# Designing a minibinder against a ThiS family protein

How do you cover exposed methionines, valines and leucines when serines, charged side chains and open backbone lie among them? Burying nonpolar surface is favorable, but a polar group that loses its water needs a new partner. That was the problem at this site on a ThiS family protein from Chloroflexota.

Target sequence: MKVTVELTGAARAHAGVKTLSLDLPDTATYRDIVRELAKHFPQLVGWLIAPDGESFLSSNMLVINGDLATPVMVLDENPADGEHLILMSVITGG

Starting minibinder, 94 residues: NNFTDDELKDVVMDNMYLFKKLPKAPDKKDKKAMKQQLEFFKALIELIEEAEKKGIFKKAEEEEGIDEKELKRIAKEVKDKARKFVDELEKALQ

Predicted structure:
Amino acid sequence: MKVTVELTGAARAHAGVKTLSLDLPDTATYRDIVRELAKHFPQLVGWLIAPDGESFLSSNMLVINGDLATPVMVLDENPADGEHLILMSVITGG
Amino acid sequence: NNFTDDELKDVVMDNMYLFKKLPKAPDKKDKKAMKQQLEFFKALIELIEEAEKKGIFKKAEEEEGIDEKELKRIAKEVKDKARKFVDELEKALQ
Repeated sequence: MKVTVELTGAARAHAGVKTLSLDLPDTATYRDIVRELAKHFPQLVGWLIAPDGESFLSSNMLVINGDLATPVMVLDENPADGEHLILMSVITGG
Repeated sequence: NNFTDDELKDVVMDNMYLFKKLPKAPDKKDKKAMKQQLEFFKALIELIEEAEKKGIFKKAEEEEGIDEKELKRIAKEVKDKARKFVDELEKALQ
């Protein structure tokens, strides 16, 4: 499946890109997307992405199909093929 | 946390515009998700207030030509919405 991740706020500033396109197994979860973000942007680990690389820290939210979603509730769910995911982040890396 | 003024501008602007377009009410289905939302919205309010104190909206007008008065209007709208969300979540969490 293909997923586009749009980075906003602190994530965009520190990653240096606005979007990341991922090609994932059809069984992938949102947690697998977090793992990919940690791999592509290790500089986000420890402040935006939890130290284990498996979840977001609490000041991040997701927008999935235009709806605000809480990461803790959705990480083990499966994204849809062609989904556009927006990461809202208010935490600084500082 | 420590943002540069440019980082603070980017983070505040991204979150203000995206939040303005998002849902009318917080998600109250799960207590853990409610706590995560509460932390996010409190951080958003504090971030906007820091931007106002540092003259970030005036900087955006000077550098990008965006109307400072319009940015202040949007900031008030977003803060008012976020404050209502915080109040609603705090009452529900007891």

All structures and binding outcomes here were computed, and none was checked by experiment. Each candidate was made from the best design so far, called the reference, and compared with it. Target residues are marked as such; all others belong to the binder.

## 1. D14L and A33E

Here's my read on D14L with A33E: probably a loss in predicted affinity. Loop residue D14 had formed a salt bridge with target R12 and a hydrogen bond to the backbone of target G9, which leucine's side chain cannot do. A33, in helix 3, had rested against target T70 and M73. No reliable pose emerged, and either edit could have been responsible.

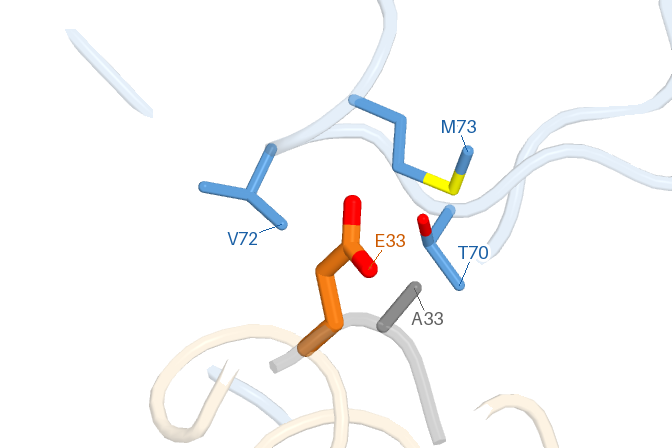
A33E beside target T70, V72 and M73, with the old side chain gray, the new one orange and target residues blue. The close-ups each come from a single predicted structure, whose polar contacts are dashed; some don't hold up in repeat predictions, and the text doesn't count them.

## 2. D14Y, D30W, A33Y and Q36L

In the prediction, the D14Y, D30W, A33Y and Q36L variant seemed to bind far less strongly than the reference. D30 and A33 had both touched target M73, while Q36 had met target S58, T70 and P71. Crowding by aromatic rings or the loss of D14's charge may have hurt, but the pose was too uncertain to tell.

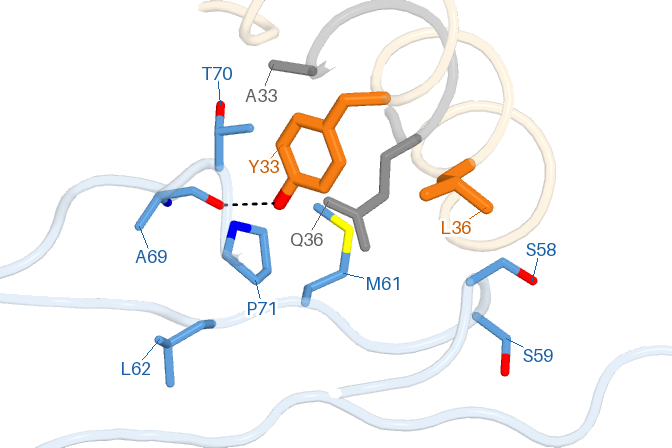
A33Y and Q36L near target S58, T70 and P71.

## 3. F19W, D30V, E39R and F40D

For F19W, D30V, E39R and F40D, the model expected binding to fall sharply. F40 had reached from helix 3 across target S59, N60, M61, M88 and V90. Burying a carboxylate there should be costly, so I suspect F40D, though the edits came together and gave no dependable pose.

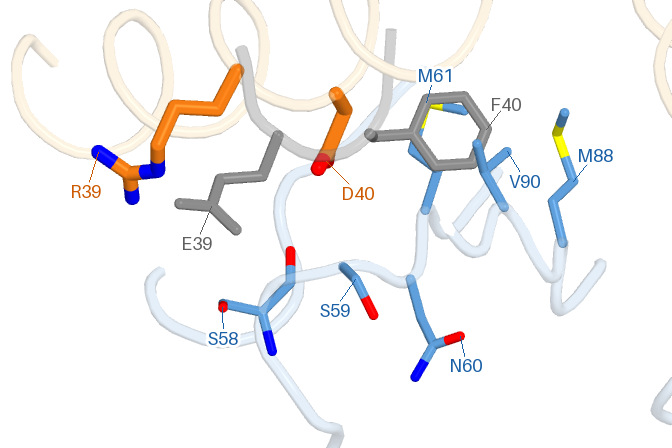
F40D and E39R near target S58, M61, M88 and V90.

## 4. L18W, P23Y, A33Y and Q37E

My read on L18W, P23Y, A33Y and Q37E: probably a large loss in predicted affinity. L18 had leaned on target M88, and Q37 on target M61. Added bulk and a charge beside methionine were plausible problems, but the binder could not be placed with confidence.

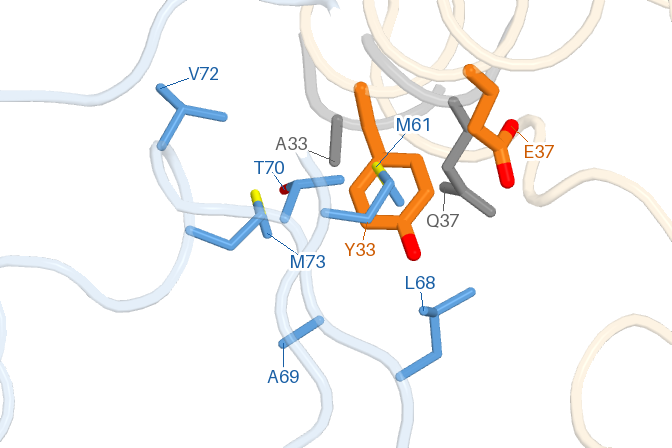
A33Y and Q37E near target M61, T70 and M73.

## 5. K28P

The K28P variant seemed, as modelled, to bind more strongly, and it became the reference. K28 had made no lasting contact, and proline only grazed target M73. Nearby, P26 gained target L68, K29 replaced D30 against target M73, and Q37 hydrogen-bonded to target T70 as A33 left it. Proline restricts the backbone, so it may have helped by reshaping this loop.

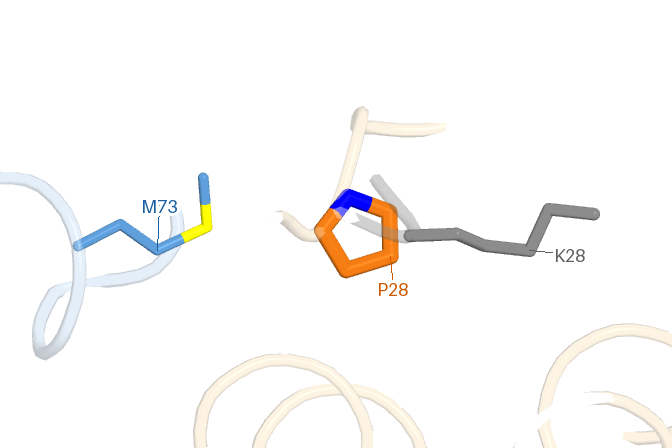
K28P near target M73, with the old binder laid onto the new pose.

## 6. E39D

For E39D, the model expected binding to hold, and the reference stayed. Both carboxylates hydrogen-bonded to target S58 from helix 3, so the shorter side chain apparently reached well enough.

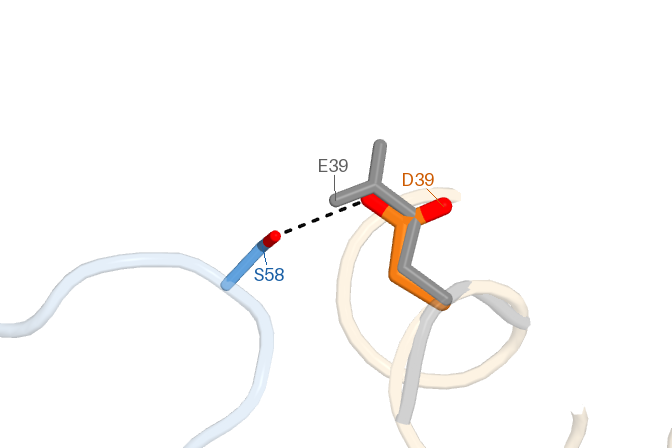
E39D beside target S58.

## 7. M13K and E39D

Here's my read on M13K with E39D: probably a gain in predicted affinity. Both edits were carried forward. The pose shifted, and D39 kept target S58 while adding a backbone hydrogen bond to target S59. F3 gained target V90 and E7 gained target G9 and A10, while D14 let go of target T8 and G9.

Since E39D alone had been neutral, M13K appeared to matter, at least alongside it. Neither residue at position 13 held a steady contact, so the mechanism was unclear.

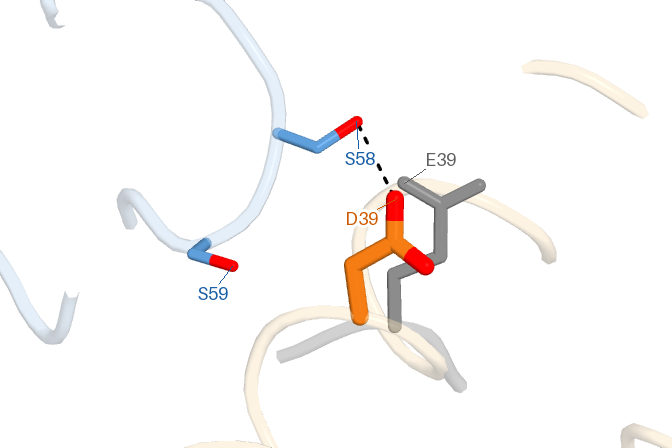
E39D beside target S58 and S59.

## 8. K21E and Q36K

The K21E and Q36K variant seemed, by prediction, to bind far less strongly than the reference. K21 had formed a salt bridge with target D67, which glutamate would tend to repel. Q36 had hydrogen-bonded to the backbone of target F56 and V72, a job suited to an amide that both donates and accepts. With no trustworthy pose, both edits remained suspects.

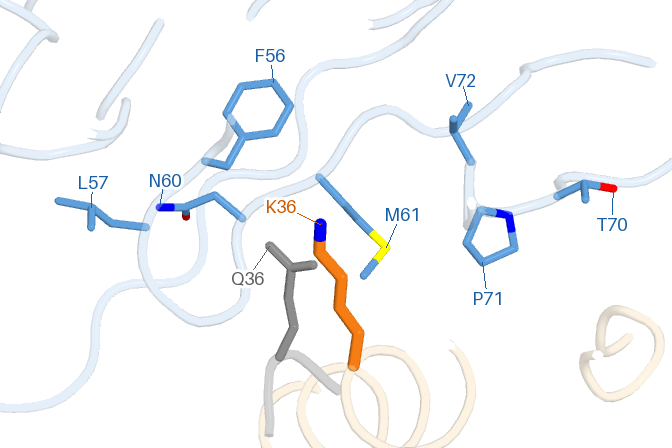
Q36K near target F56, P71 and V72.

## 9. N15V, F19V, K32V and Q36R

For N15V, F19V, K32V and Q36R, the model expected binding to fall. V15 lost target M88, V19 lost target L68 and M88, and V32 scarcely reached target V72. R36 lay against target S58 and V72 without glutamine's hydrogen bonds. L18 picked up target M88, evidently too little to compensate.

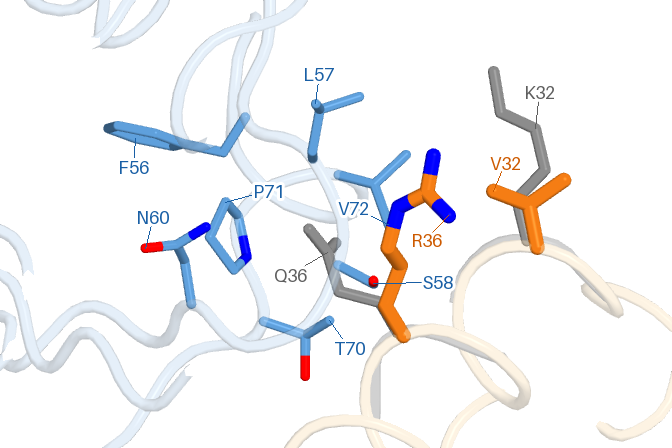
Q36R and K32V near target F56, S58 and V72.

## 10. V11I

My read on V11I: probably a gain in computed affinity, making this the new reference. In helix 1, valine had only brushed target G9 and V90. Isoleucine settled against both and against target M88, while L18 gained target G66. The extra carbon likely filled a gap while keeping valine's branched, nonpolar character.

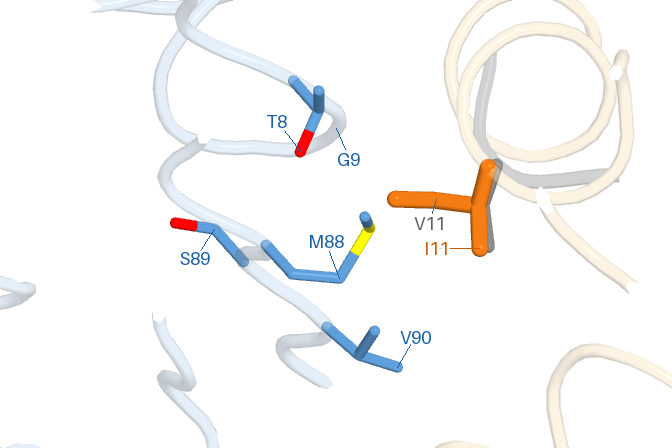
V11I near target G9, M88 and V90.

## 11. N1S, K32E, A43G and K54N

As modelled, the N1S, K32E, A43G and K54N variant seemed to bind more strongly than the reference, and all four edits were kept. Positions 1 and 54 had no stable contacts, and E32 lay on target V72 as lysine had. G43 mostly gave up target V90, while F40 gained target N60. Helix 3 may have seated differently, but no single edit could be credited.

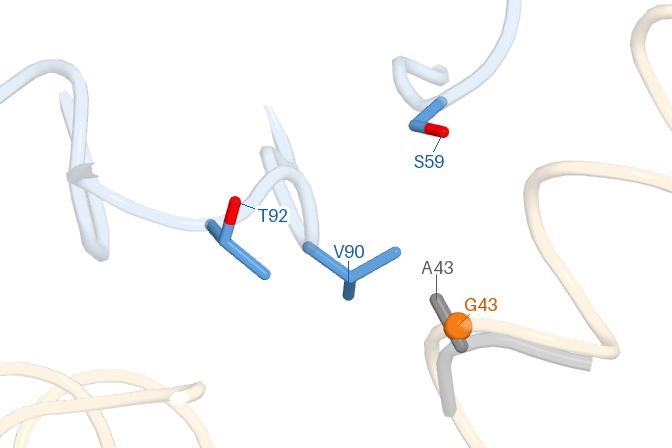
A43G near target S59, V90 and T92.

## 12. K21I

For K21I, the model expected binding to fall steeply. The loop's salt bridge to target D67 gave way to glancing contact with target G66, D67 and L68. I11, L18 and K24 also lost contacts, suggesting that the charge pair had helped position more than its own residue.

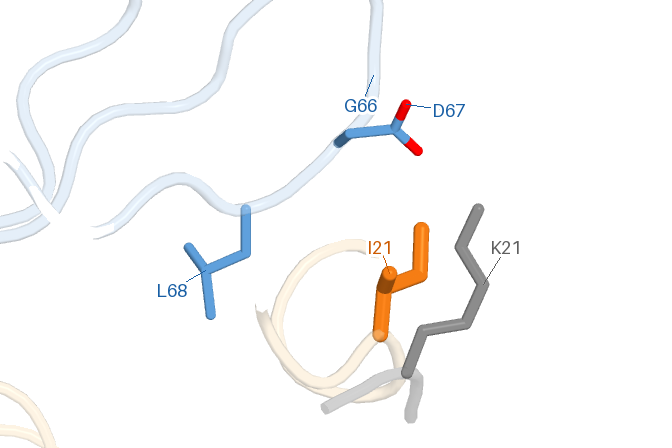
K21I near target G66, D67 and L68.

## 13. K24Y

The K24Y variant seemed far weaker than the reference in predicted binding. Lysine had lain along target M73, whereas tyrosine met target L68 and A69 in a shifted pose. D14 bonded to target G9 and R12 again, but F3, E7 and D10 lost packing. The ring may have favored a poorer overall fit.

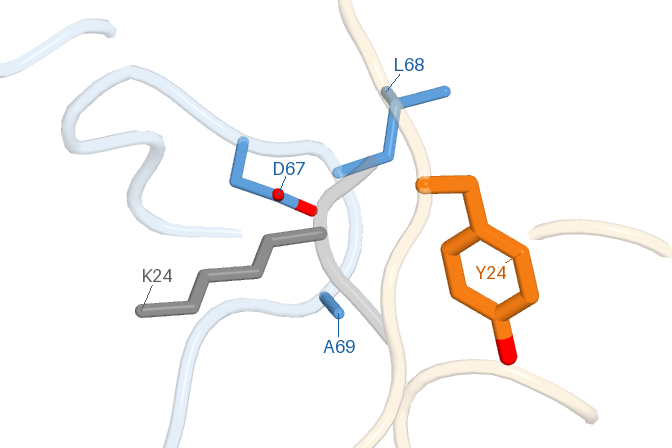
K24Y near target D67, L68 and A69, with the old binder laid onto the new pose.

## 14. E32I

Here's my read on E32I: probably no real difference in predicted affinity, so E32 stayed. Isoleucine touched target V72 just as glutamate and lysine had, suggesting that this contact relied on side-chain carbons more than on charge.

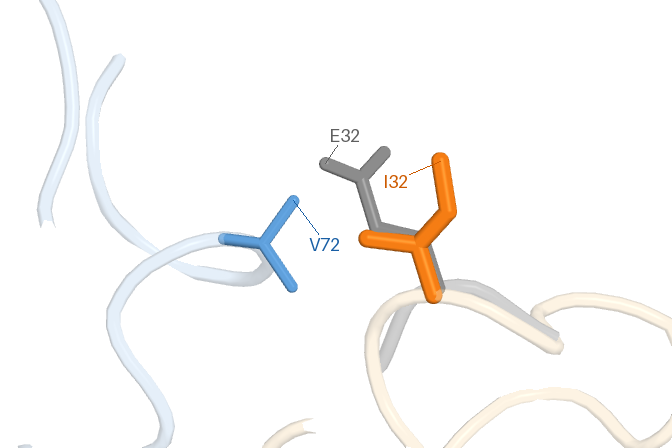
E32I beside target V72.

## 15. F3A, E32D, A33I and L44F

In the prediction, the F3A, E32D, A33I and L44F variant seemed to bind less strongly than the reference. Removing the F3 ring gave up target V90 and T92, and the shorter D32 lost target V72. I33 reached target V72 and F44 reached target M88, but these gains apparently fell short, with E7 and D10 also losing contacts.

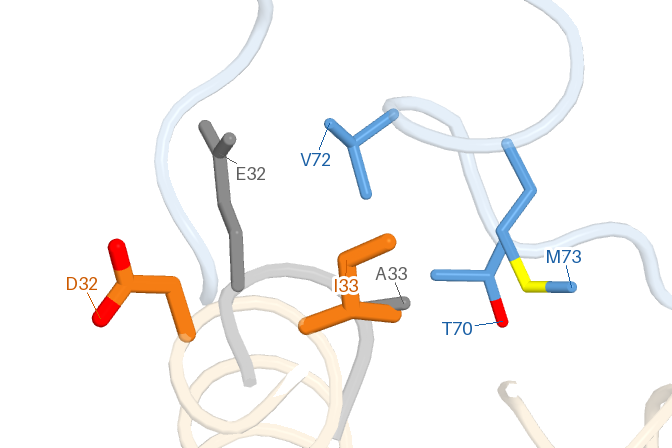
A33I and E32D near target T70, V72 and M73.

## 16. Q36L

For Q36L, the model expected binding to drop. Leucine still touched target T70 and P71 but could not hydrogen-bond to the backbone of target F56 and V72. F3 and I11 lost contacts too. This lone edit pointed to the amide's value, consistent with the candidates carrying lysine or arginine here.

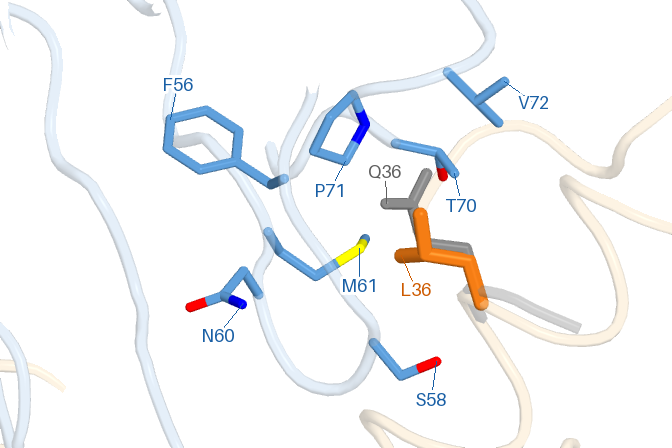
Q36L near target F56, T70, P71 and V72.

## 17. L8V and K21I

My read on L8V with K21I: probably a loss in modelled affinity. Position 8, in helix 1, had no persistent contact before or after. I21 only skimmed target L68, leaving the missing salt bridge to target D67 as the likelier cause.

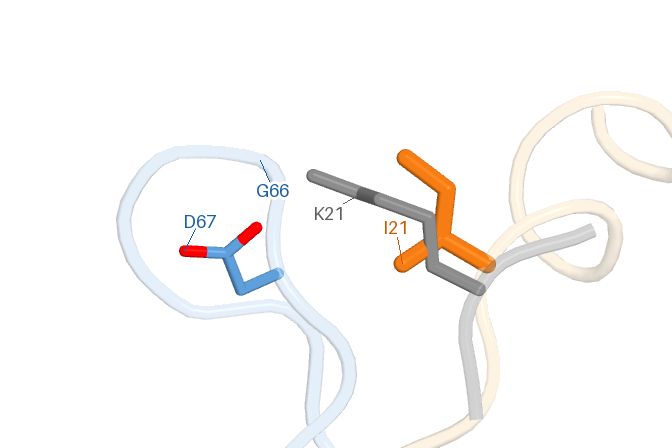
K21I beside target G66 and D67.

## 18. K21I and D87K

The K21I and D87K variant seemed, as computed, to bind less strongly than the reference. Target D67 again lost its partner, and the new lysine in helix 5 did not engage the target. Positive charge elsewhere was apparently no substitute. The contacts did not explain why K21I alone had fared worse still.

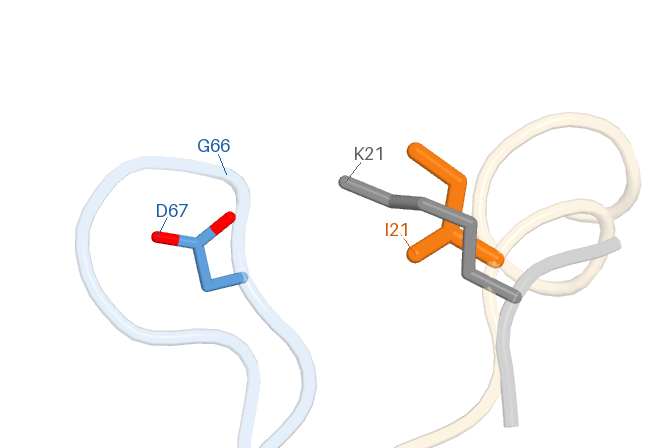
K21I with target G66 and D67.

## What the target wants from a binder

Candidate 11 was the best overall, with predicted binding far better than the start's. It carried N1S, V11I, M13K, K28P, K32E, E39D, A43G and K54N.

Final sequence: SNFTDDELKDIVKDNMYLFKKLPKAPDPKDKEAMKQQLDFFKGLIELIEEAEKNGIFKKAEEEEGIDEKELKRIAKEVKDKARKFVDELEKALQ

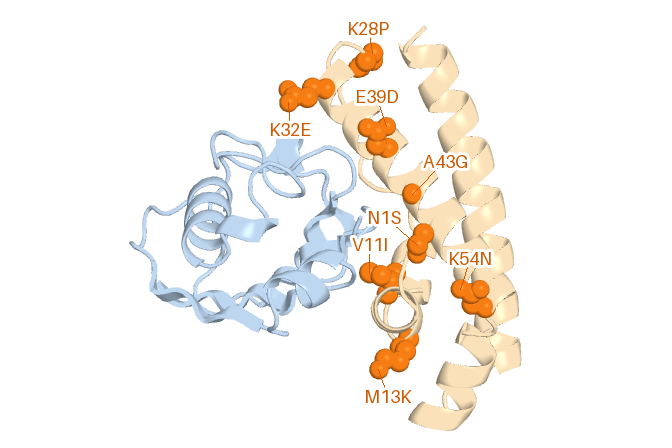
The final complex, with the target pale blue, the binder pale orange and side chains that differ from the start as orange spheres.

The predictions favor nonpolar cover over target M61, V63, L68, M88 and V90, supplied by F40 together with F3, I11, L18, F19, P23 and L47. Isoleucine is preferred to valine at position 11, and proline to lysine at loop position 28.

Around that patch, they favor well-placed polar partners, most clearly lysine at 21 for target D67 and glutamine at 36 for the backbone of target F56 and V72. D10 pairs with target R12, Q37 with target T70, and an acid at 39 with target S58, though the need for those bonds was not tested in isolation. Position 32 tolerates either charged or nonpolar side chains that reach target V72.

The predictions argue against trading the K21 charge or the Q36 amide for a hydrophobic group, and against tyrosine at 24. More tentatively, since these edits came only in combinations, they disfavor enlarging A33 or removing the rings of F3, F19 and F40.